Side-chain variants of a minibinder against a Marinobacterium dehydrogenase

The site on this Marinobacterium dehydrogenase posed a problem of mixed chemistry. Its largely helical surface set leucines and aromatic rings among asparagines and charged residues, so a binder had to cover greasy patches without stranding polar groups away from water. All structures and binding outcomes below were computed, and no measured affinity backs any of them.

Target sequence: MTDFHTYHLNLLKLAYNNLIKQPPFDDPAITSVDAEFLEQFAALTEGFEQHEPWVYEEGPLLISRLVRAYPHLVHLVARDLFWLFGGDCLHHMPDEELALFSQLDEARAEAERKGEAFDYLAERTRLFN

Starting binder, 63 residues: SKITEPLKFIFNGEEYILTEDEIIEMAKSLSEDDREIFFYAVVQGNQYQKEFGELVEKLLSIN

Predicted starting complex, target first:
Amino acid sequence: MTDFHTYHLNLLKLAYNNLIKQPPFDDPAITSVDAEFLEQFAALTEGFEQHEPWVYEEGPLLISRLVRAYPHLVHLVARDLFWLFGGDCLHHMPDEELALFSQLDEARAEAERKGEAFDYLAERTRLFN
Amino acid sequence: SKITEPLKFIFNGEEYILTEDEIIEMAKSLSEDDREIFFYAVVQGNQYQKEFGELVEKLLSIN
């Protein structure tokens, strides 16, 4: 069983691990602006791991910066993270994708109301296959 | 069922194109921590593929 928090934490870690290997981030001469992006991504990951509420304010801003400044790297960041942080991030998601994530969220909310455990990974896998 | 075509995904900055059997063998070769992230690399790259749910279950059973 993989809960909501662990699922998204692993997606953040995956994204970070891939991003650091790509231009411009893999360059020994990385600019301070590009280095700051990686530091903010790492900080977002740590803040999410520790359940810090500020991540929901900064996450959308960081994803927006990814899309505008690093469009060649957007595919390395799971669509789930666009949904998680919401806001302007949702403009990058087609209606079919939004419907699937909305359905998944509704299922999780129903389980919570019933006091039932929710295997987020299993339900996500079932809905998107 | 078994996925018949190689799957494409990106893990630790490298692109992989592997058959289902190769993915399972690679997963078995990784540390527990690396395997967990590897699993999400495969999911992110292939979540819309037919029969993918069965591969997910096979990968989860390794631990």

The starting design served as the first reference. Each variant was built from the current reference and compared with it.

G13Y replaced a binder loop glycine whose backbone hydrogen-bonded to target N18 and Q22. The binder with G13Y was predicted to be a far weaker hit than the reference. It had no reliable docked position. Glycine permits close approach and unusual backbone angles, and tyrosine may have compromised either.

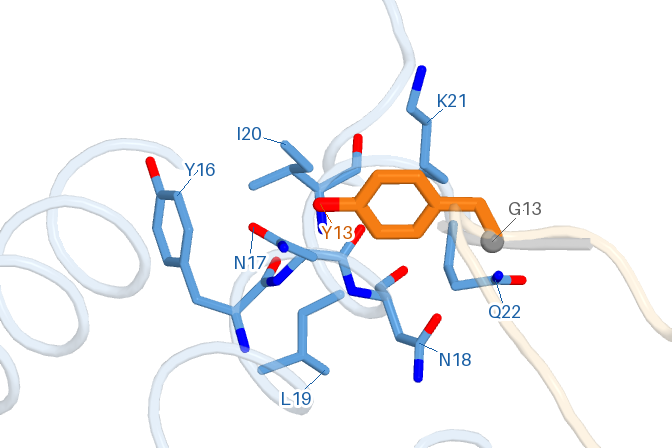
G13Y laid onto the earlier pose near target N18 and Q22, with the old side chain gray, the new one orange and target residues blue. Each close-up shows one of several predicted models, with close polar atoms joined by dashes; a bond that most other predictions lack is treated as absent in the text.

I10L+I37L+Y48E changed three parts of the binder. Strand residue I10 had rested on target L76 and made a backbone hydrogen bond to target N18; I37, in the second helix, had met target N10, K13 and L14; and loop residue Y48 had lain against target F128. All told, the variant was predicted to bind more weakly. Its placement was uncertain. Trading an aromatic ring for a carboxylate beside a phenylalanine was a plausible cost, though inseparable from the leucine swaps.

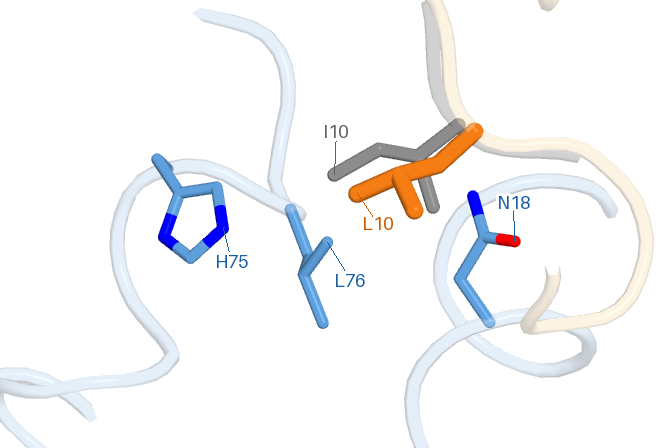
I10L with target N18, H75 and L76.

G13E put an acid at the binder glycine that had bonded to target N18 and Q22. Computed affinity following G13E turned out much lower. No dependable complex emerged. Since glutamate and tyrosine fared alike, the loss of glycine's small size or flexibility seemed a likelier cause than charge.

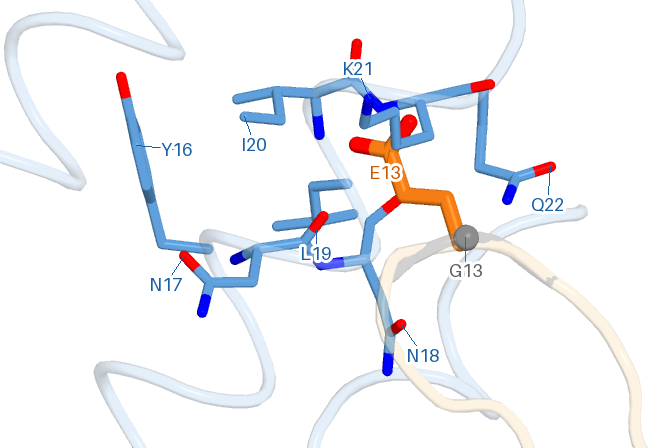
G13E overlaid on the earlier pose, beside target N18, K21 and Q22.

F39V+Q47W+L60M altered binder F39 and L60, which leaned on target L121 from the second and third helices, and loop residue Q47, which hydrogen-bonded to target R124. Built from the reference, this variant was by far the weaker predicted binder. Its pose was unresolved. Tryptophan lacks glutamine's oxygen for accepting a bond from arginine, and valine has less reach than phenylalanine, so either could have contributed.

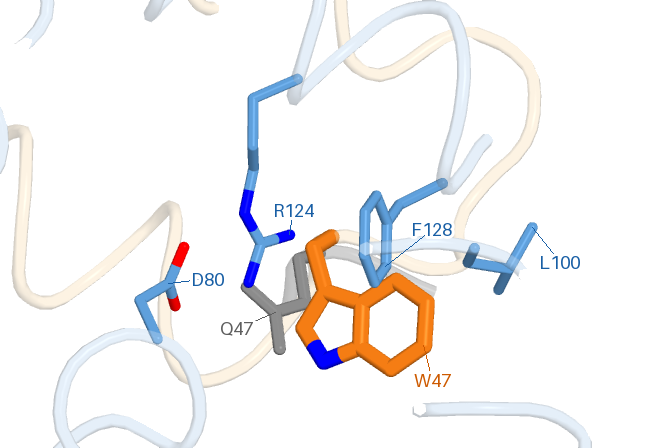
Q47W with target D80, L100, R124 and F128.

F52L changed a phenylalanine in the binder's third helix that had only grazed target N129. Where F52L was made, predicted affinity climbed sharply, and the variant became the reference. The leucine settled against target N129. A smaller, nonplanar side chain may have fitted better there, although this modest contact hardly explained so large a gain.

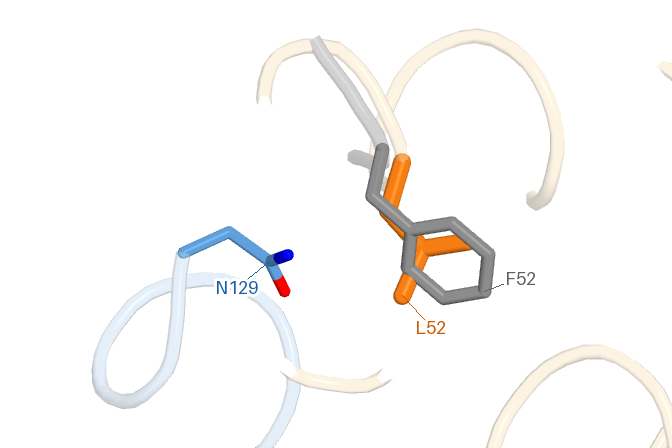
F52L beside target N129.

G13Q+Y40F+Q44F combined a change at the binder's loop glycine, beside target N18 and Q22, with two in its second helix. Y40 had covered target Y7, N10 and L11, while Q44 had met target L14 and A78. The direction of predicted binding was steeply downward. No trustworthy pose was obtained. The earlier glycine replacements suggested that G13Q could have sufficed, leaving the effects of the phenylalanines unknown.

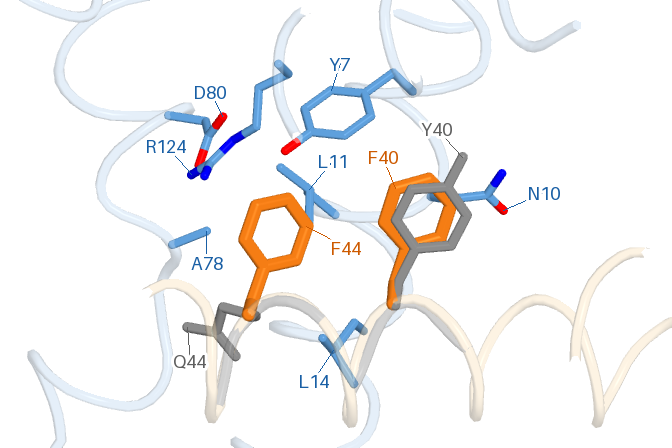
Q44F and Y40F laid onto the earlier pose, with target Y7, N10, L11, L14 and A78.

I10V+F11V+Y40K shortened binder strand residues I10, which touched target N18 and L76, and F11, which brushed target N18. It also put a charge where Y40 had met target Y7, N10 and L11. This binder was a much weaker predicted hit than the reference. It docked differently: neither valine kept a steady contact, and K40 lay against target Y56 while bonding to the backbone of target W83 and L84. The shift suggested that the original interface had lost its hold.

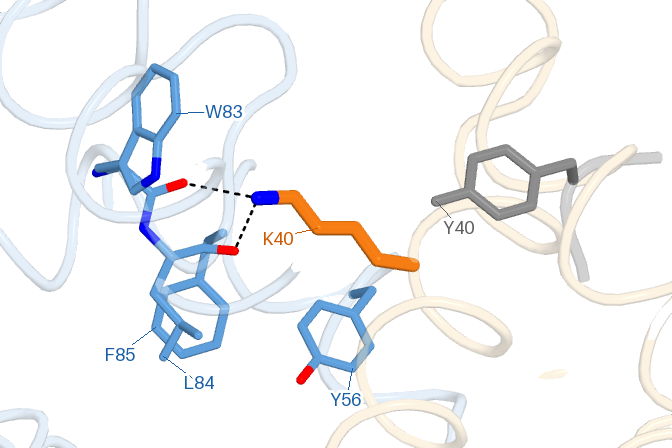
Y40K with target Y56, W83 and L84, the old binder laid onto the new pose.

A41Y enlarged an alanine in the binder's second helix that sat against target L14. All told, the A41Y variant bound far more weakly in the prediction. It could not be placed with confidence. The helix probably approached the target too closely here to admit a ring.

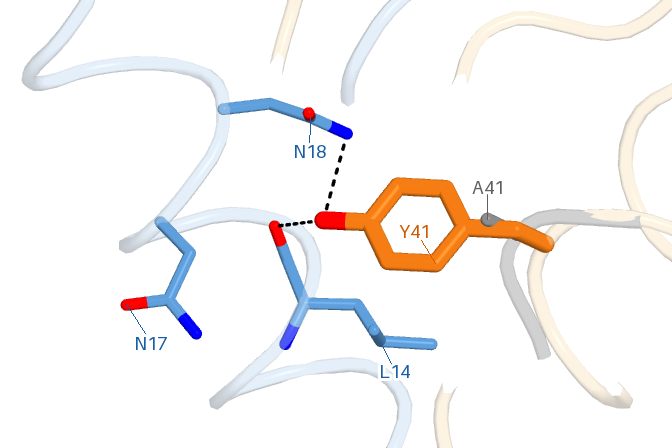
A41Y with target L14, N17 and N18.

Y40W+Q44M+Y48I replaced binder Y40, over target Y7, N10 and L11; Q44, against target L14 and A78; and Y48, on target F128. Modelled affinity turned out much lower. W40 met target T2, Y7 and N10, and M44 spread over target L14, L76, V77 and A78, but I48 only skimmed target F128 and N129. Binder K50 gained a backbone hydrogen bond to target N129, while binder E36 and I37 lost touch with target N10 and K13, respectively. The bulky indole may have displaced the helix, and the lost aromatic packing may have added to the cost.

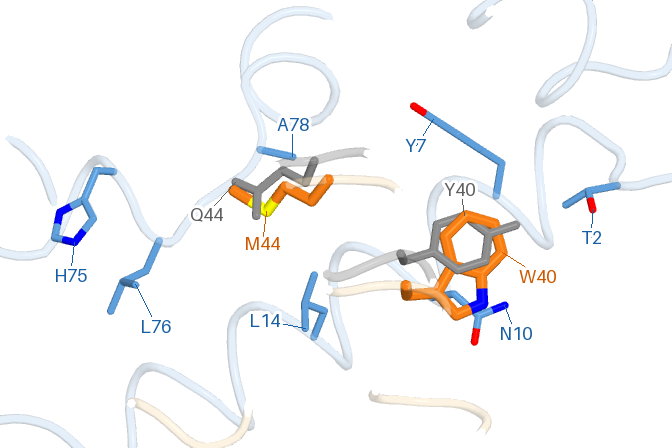
Y40W and Q44M with target T2, Y7, N10, L14, L76 and A78.

Y40V removed the binder ring that covered target Y7, N10 and L11. Set against the reference, it was much the stronger predicted binder, and it was carried forward with F52L. Valine kept those partners and also reached target L14. Binder V43 and V56 now met target L121, and binder Q47 met target F128, although binder G13 lost its bond to target Q22 and binder E36 left target N10. The smaller side chain apparently let the helices seat more snugly, which outweighed the lost hydrogen bonds.

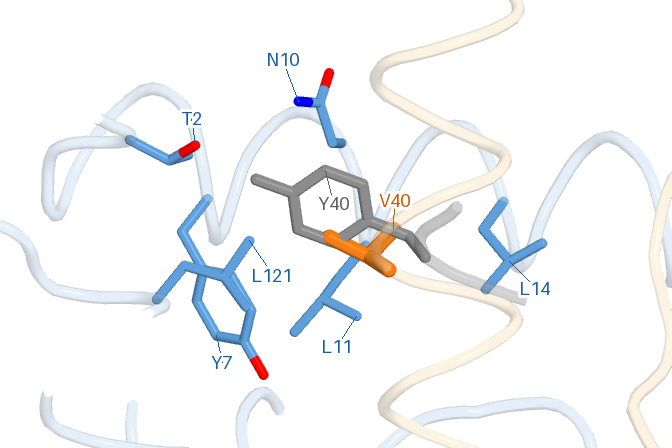
Y40V with target Y7, N10, L11, L14 and L121.

L60K put a charge on the binder's third helix, where leucine now only brushed target T2 and L121. Where L60K was made, predicted affinity was about preserved, and the reference stayed. Lysine made glancing contact with target M1 and T2. The position was probably exposed enough for its charge to remain in water.

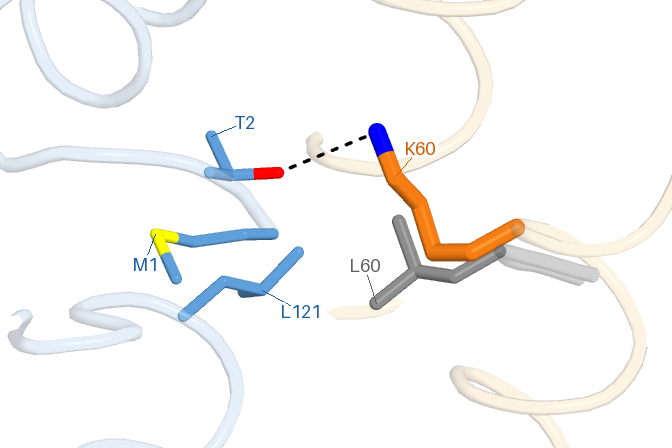
L60K with target M1, T2 and L121.

I10L+G13L+Q49S changed binder I10 and G13, both backbone-bonded to target N18, with I10 also on target L76, and loop residue Q49, which skirted target N129. Predicted binding moved sharply downward. The complex had no well-defined arrangement. This matched every earlier loss of the glycine, though the other mutations could not be cleared.

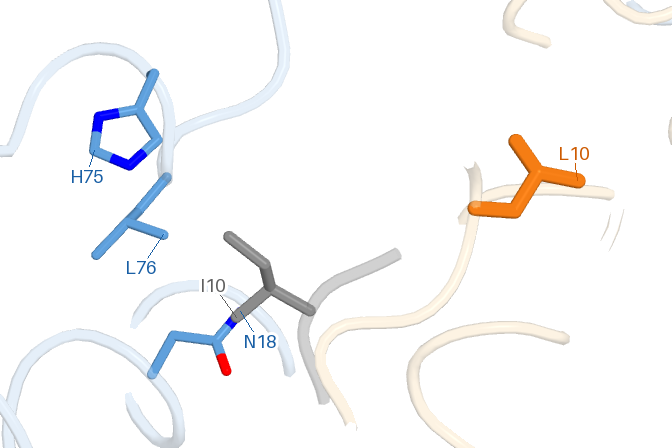
I10L overlaid on the earlier pose, with target N18, H75 and L76.

F11Y+Q44N+Q47T added a hydroxyl to binder F11, marginally touching target L14 and N18, and shortened two binder glutamines. Q44 had rested on target A78, and Q47 had bonded to target R124 while lying against target F128. This binder was a far weaker computed hit than the reference. Its docking was unreliable. The replacements for glutamine remained polar but may have been too short to span the interface.

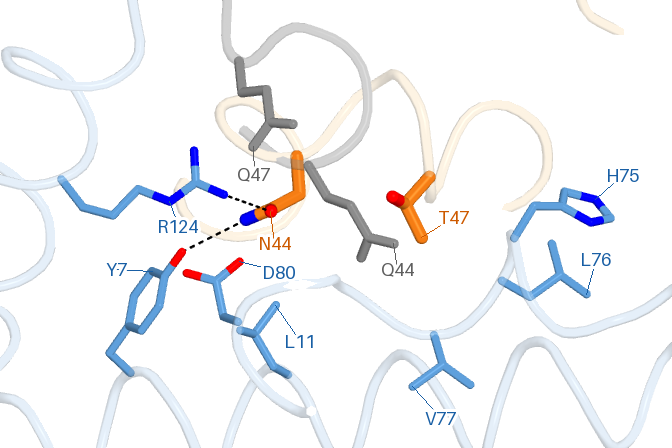
Q44N and Q47T with target Y7, L11, D80 and R124.

E32K reversed a charge in the binder's second helix, at a position with no persistent target contact. All told, the variant was expected to bind about as well as the reference, and it was not retained. Lysine also found no lasting partner, consistent with a side chain facing solvent.

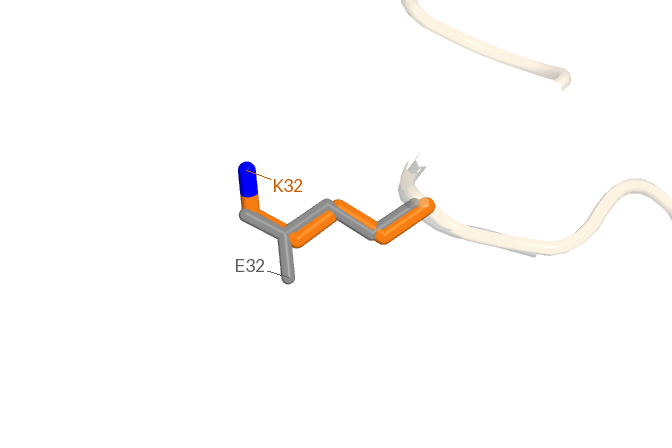
E32K, with no target residue near enough to be drawn.

K50N replaced a binder loop lysine that lightly touched target N129. Predicted affinity following K50N turned out essentially unchanged, and the reference stood. N50 made a backbone hydrogen bond to target N129. At the target's chain end, such a bond may simply have replaced one to water.

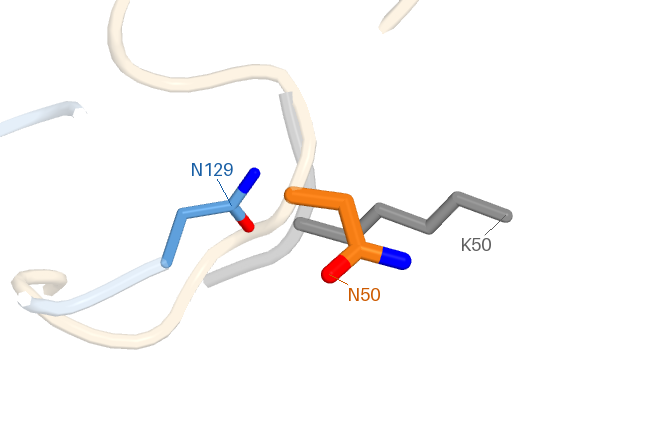
K50N beside target N129.

I37Y placed a ring in the binder's second helix, where isoleucine had lain against target K13 and L14. Built from the reference, it was much the weaker binder by prediction. Tyrosine kept those partners, reached target N10 and hydrogen-bonded to target N17. Binder V43 gained target R124 and T125, and binder Q47 made a backbone bond to target N129. However, V40 left target L14 and Q47 left target F128, undoing contacts that had arrived with Y40V. The ring probably shifted the helix, trading close hydrophobic fit for less useful contacts.

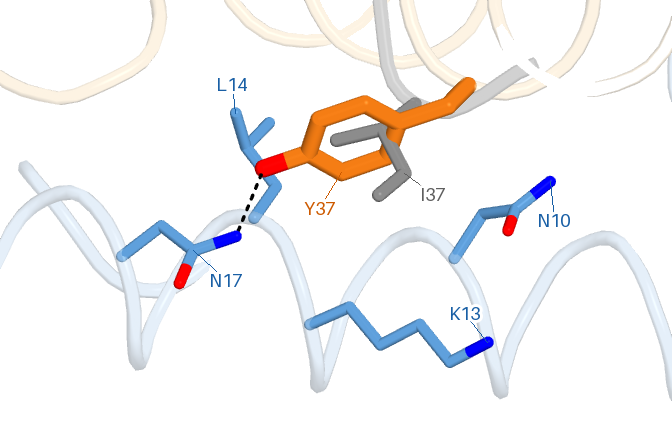
I37Y with target N10, K13, L14 and N17.

M26K+F39I+L60K made one mutation in each binder helix. M26 and F39 had no stable target contact in the reference, and L60 grazed target T2 and L121. With these mutations, predicted affinity climbed, and all three entered the reference. K26 stayed clear of the target, I39 brushed target L121, and K60 hydrogen-bonded to target T2. Binder Q47 added packing against target R124, while binder E57 came near the like charge of target D119. Because L60K alone had been neutral, the gain presumably required at least one of its companions.

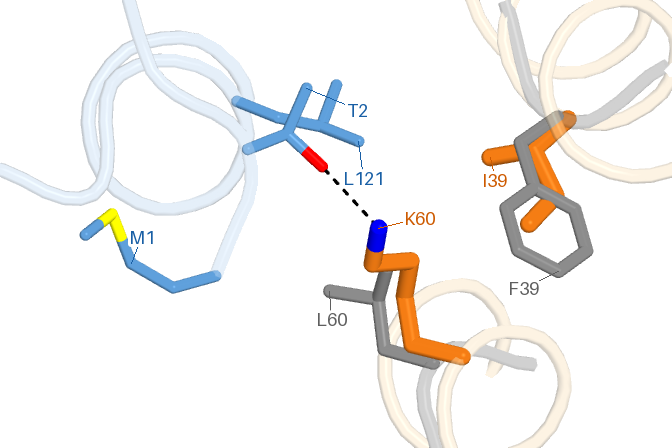
L60K and F39I with target M1, T2 and L121.

F11R+Q47L+L52Y changed binder F11, at the fringe of target L14 and N18; Q47, bonded to target R124 and nestled against it and target F128; and L52, now on target T125. The predicted direction was strongly downward. R11 remained peripheral, L47 met target R79 and F128, and Y52 only grazed target T125 and N129. Binder I37 gained target N10 and binder Y48 bonded to target E97, but binder V43 left target L121. Losing the arginine bond and returning a ring to position 52 were both plausible costs.

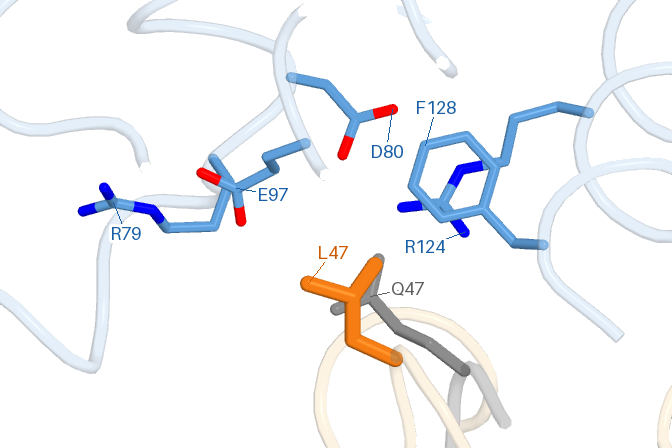
Q47L with target R79, E97, R124 and F128.

The best design overall carried M26K+F39I+Y40V+F52L+L60K. It was predicted to bind far better than the start, with a confidently modelled interface.

Final binder: SKITEPLKFIFNGEEYILTEDEIIEKAKSLSEDDREIFIVAVVQGNQYQKELGELVEKLKSIN

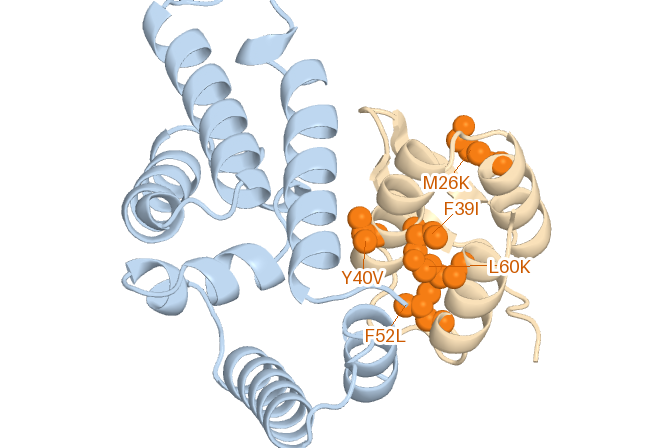
The whole final complex, with the target pale blue, the binder pale orange and side chains that differ from the start as orange spheres.

For this target, the predictions favored compact hydrophobic side chains along the binder's second helix: I37, V40 and A41 around target L14, with V40 also covering target Y7, N10 and L11. Beside them, the backbones of binder I10, N12 and G13 held target N18, and every variant that replaced the glycine fared much worse. Binder V43, L52 and V56 supplied aliphatic contacts to the target helix bearing L121 and T125. Valine at 40 and leucine at 52 were the gains isolated by single mutations.

The predictions also favored keeping long, polar glutamines at binder 44 and 47, which in the final model bonded to target Y7 and D80 and to target R124, respectively, along with an aromatic Y48 against target F128. That evidence was less direct, since these positions changed only in combinations. Binder positions 32, 50 and 60 tolerated the polar or charged replacements tried. The changes to avoid were a side chain at binder position 13 and bulky rings at 37, 40, 41 or 52, even where a ring offered an extra hydrogen bond.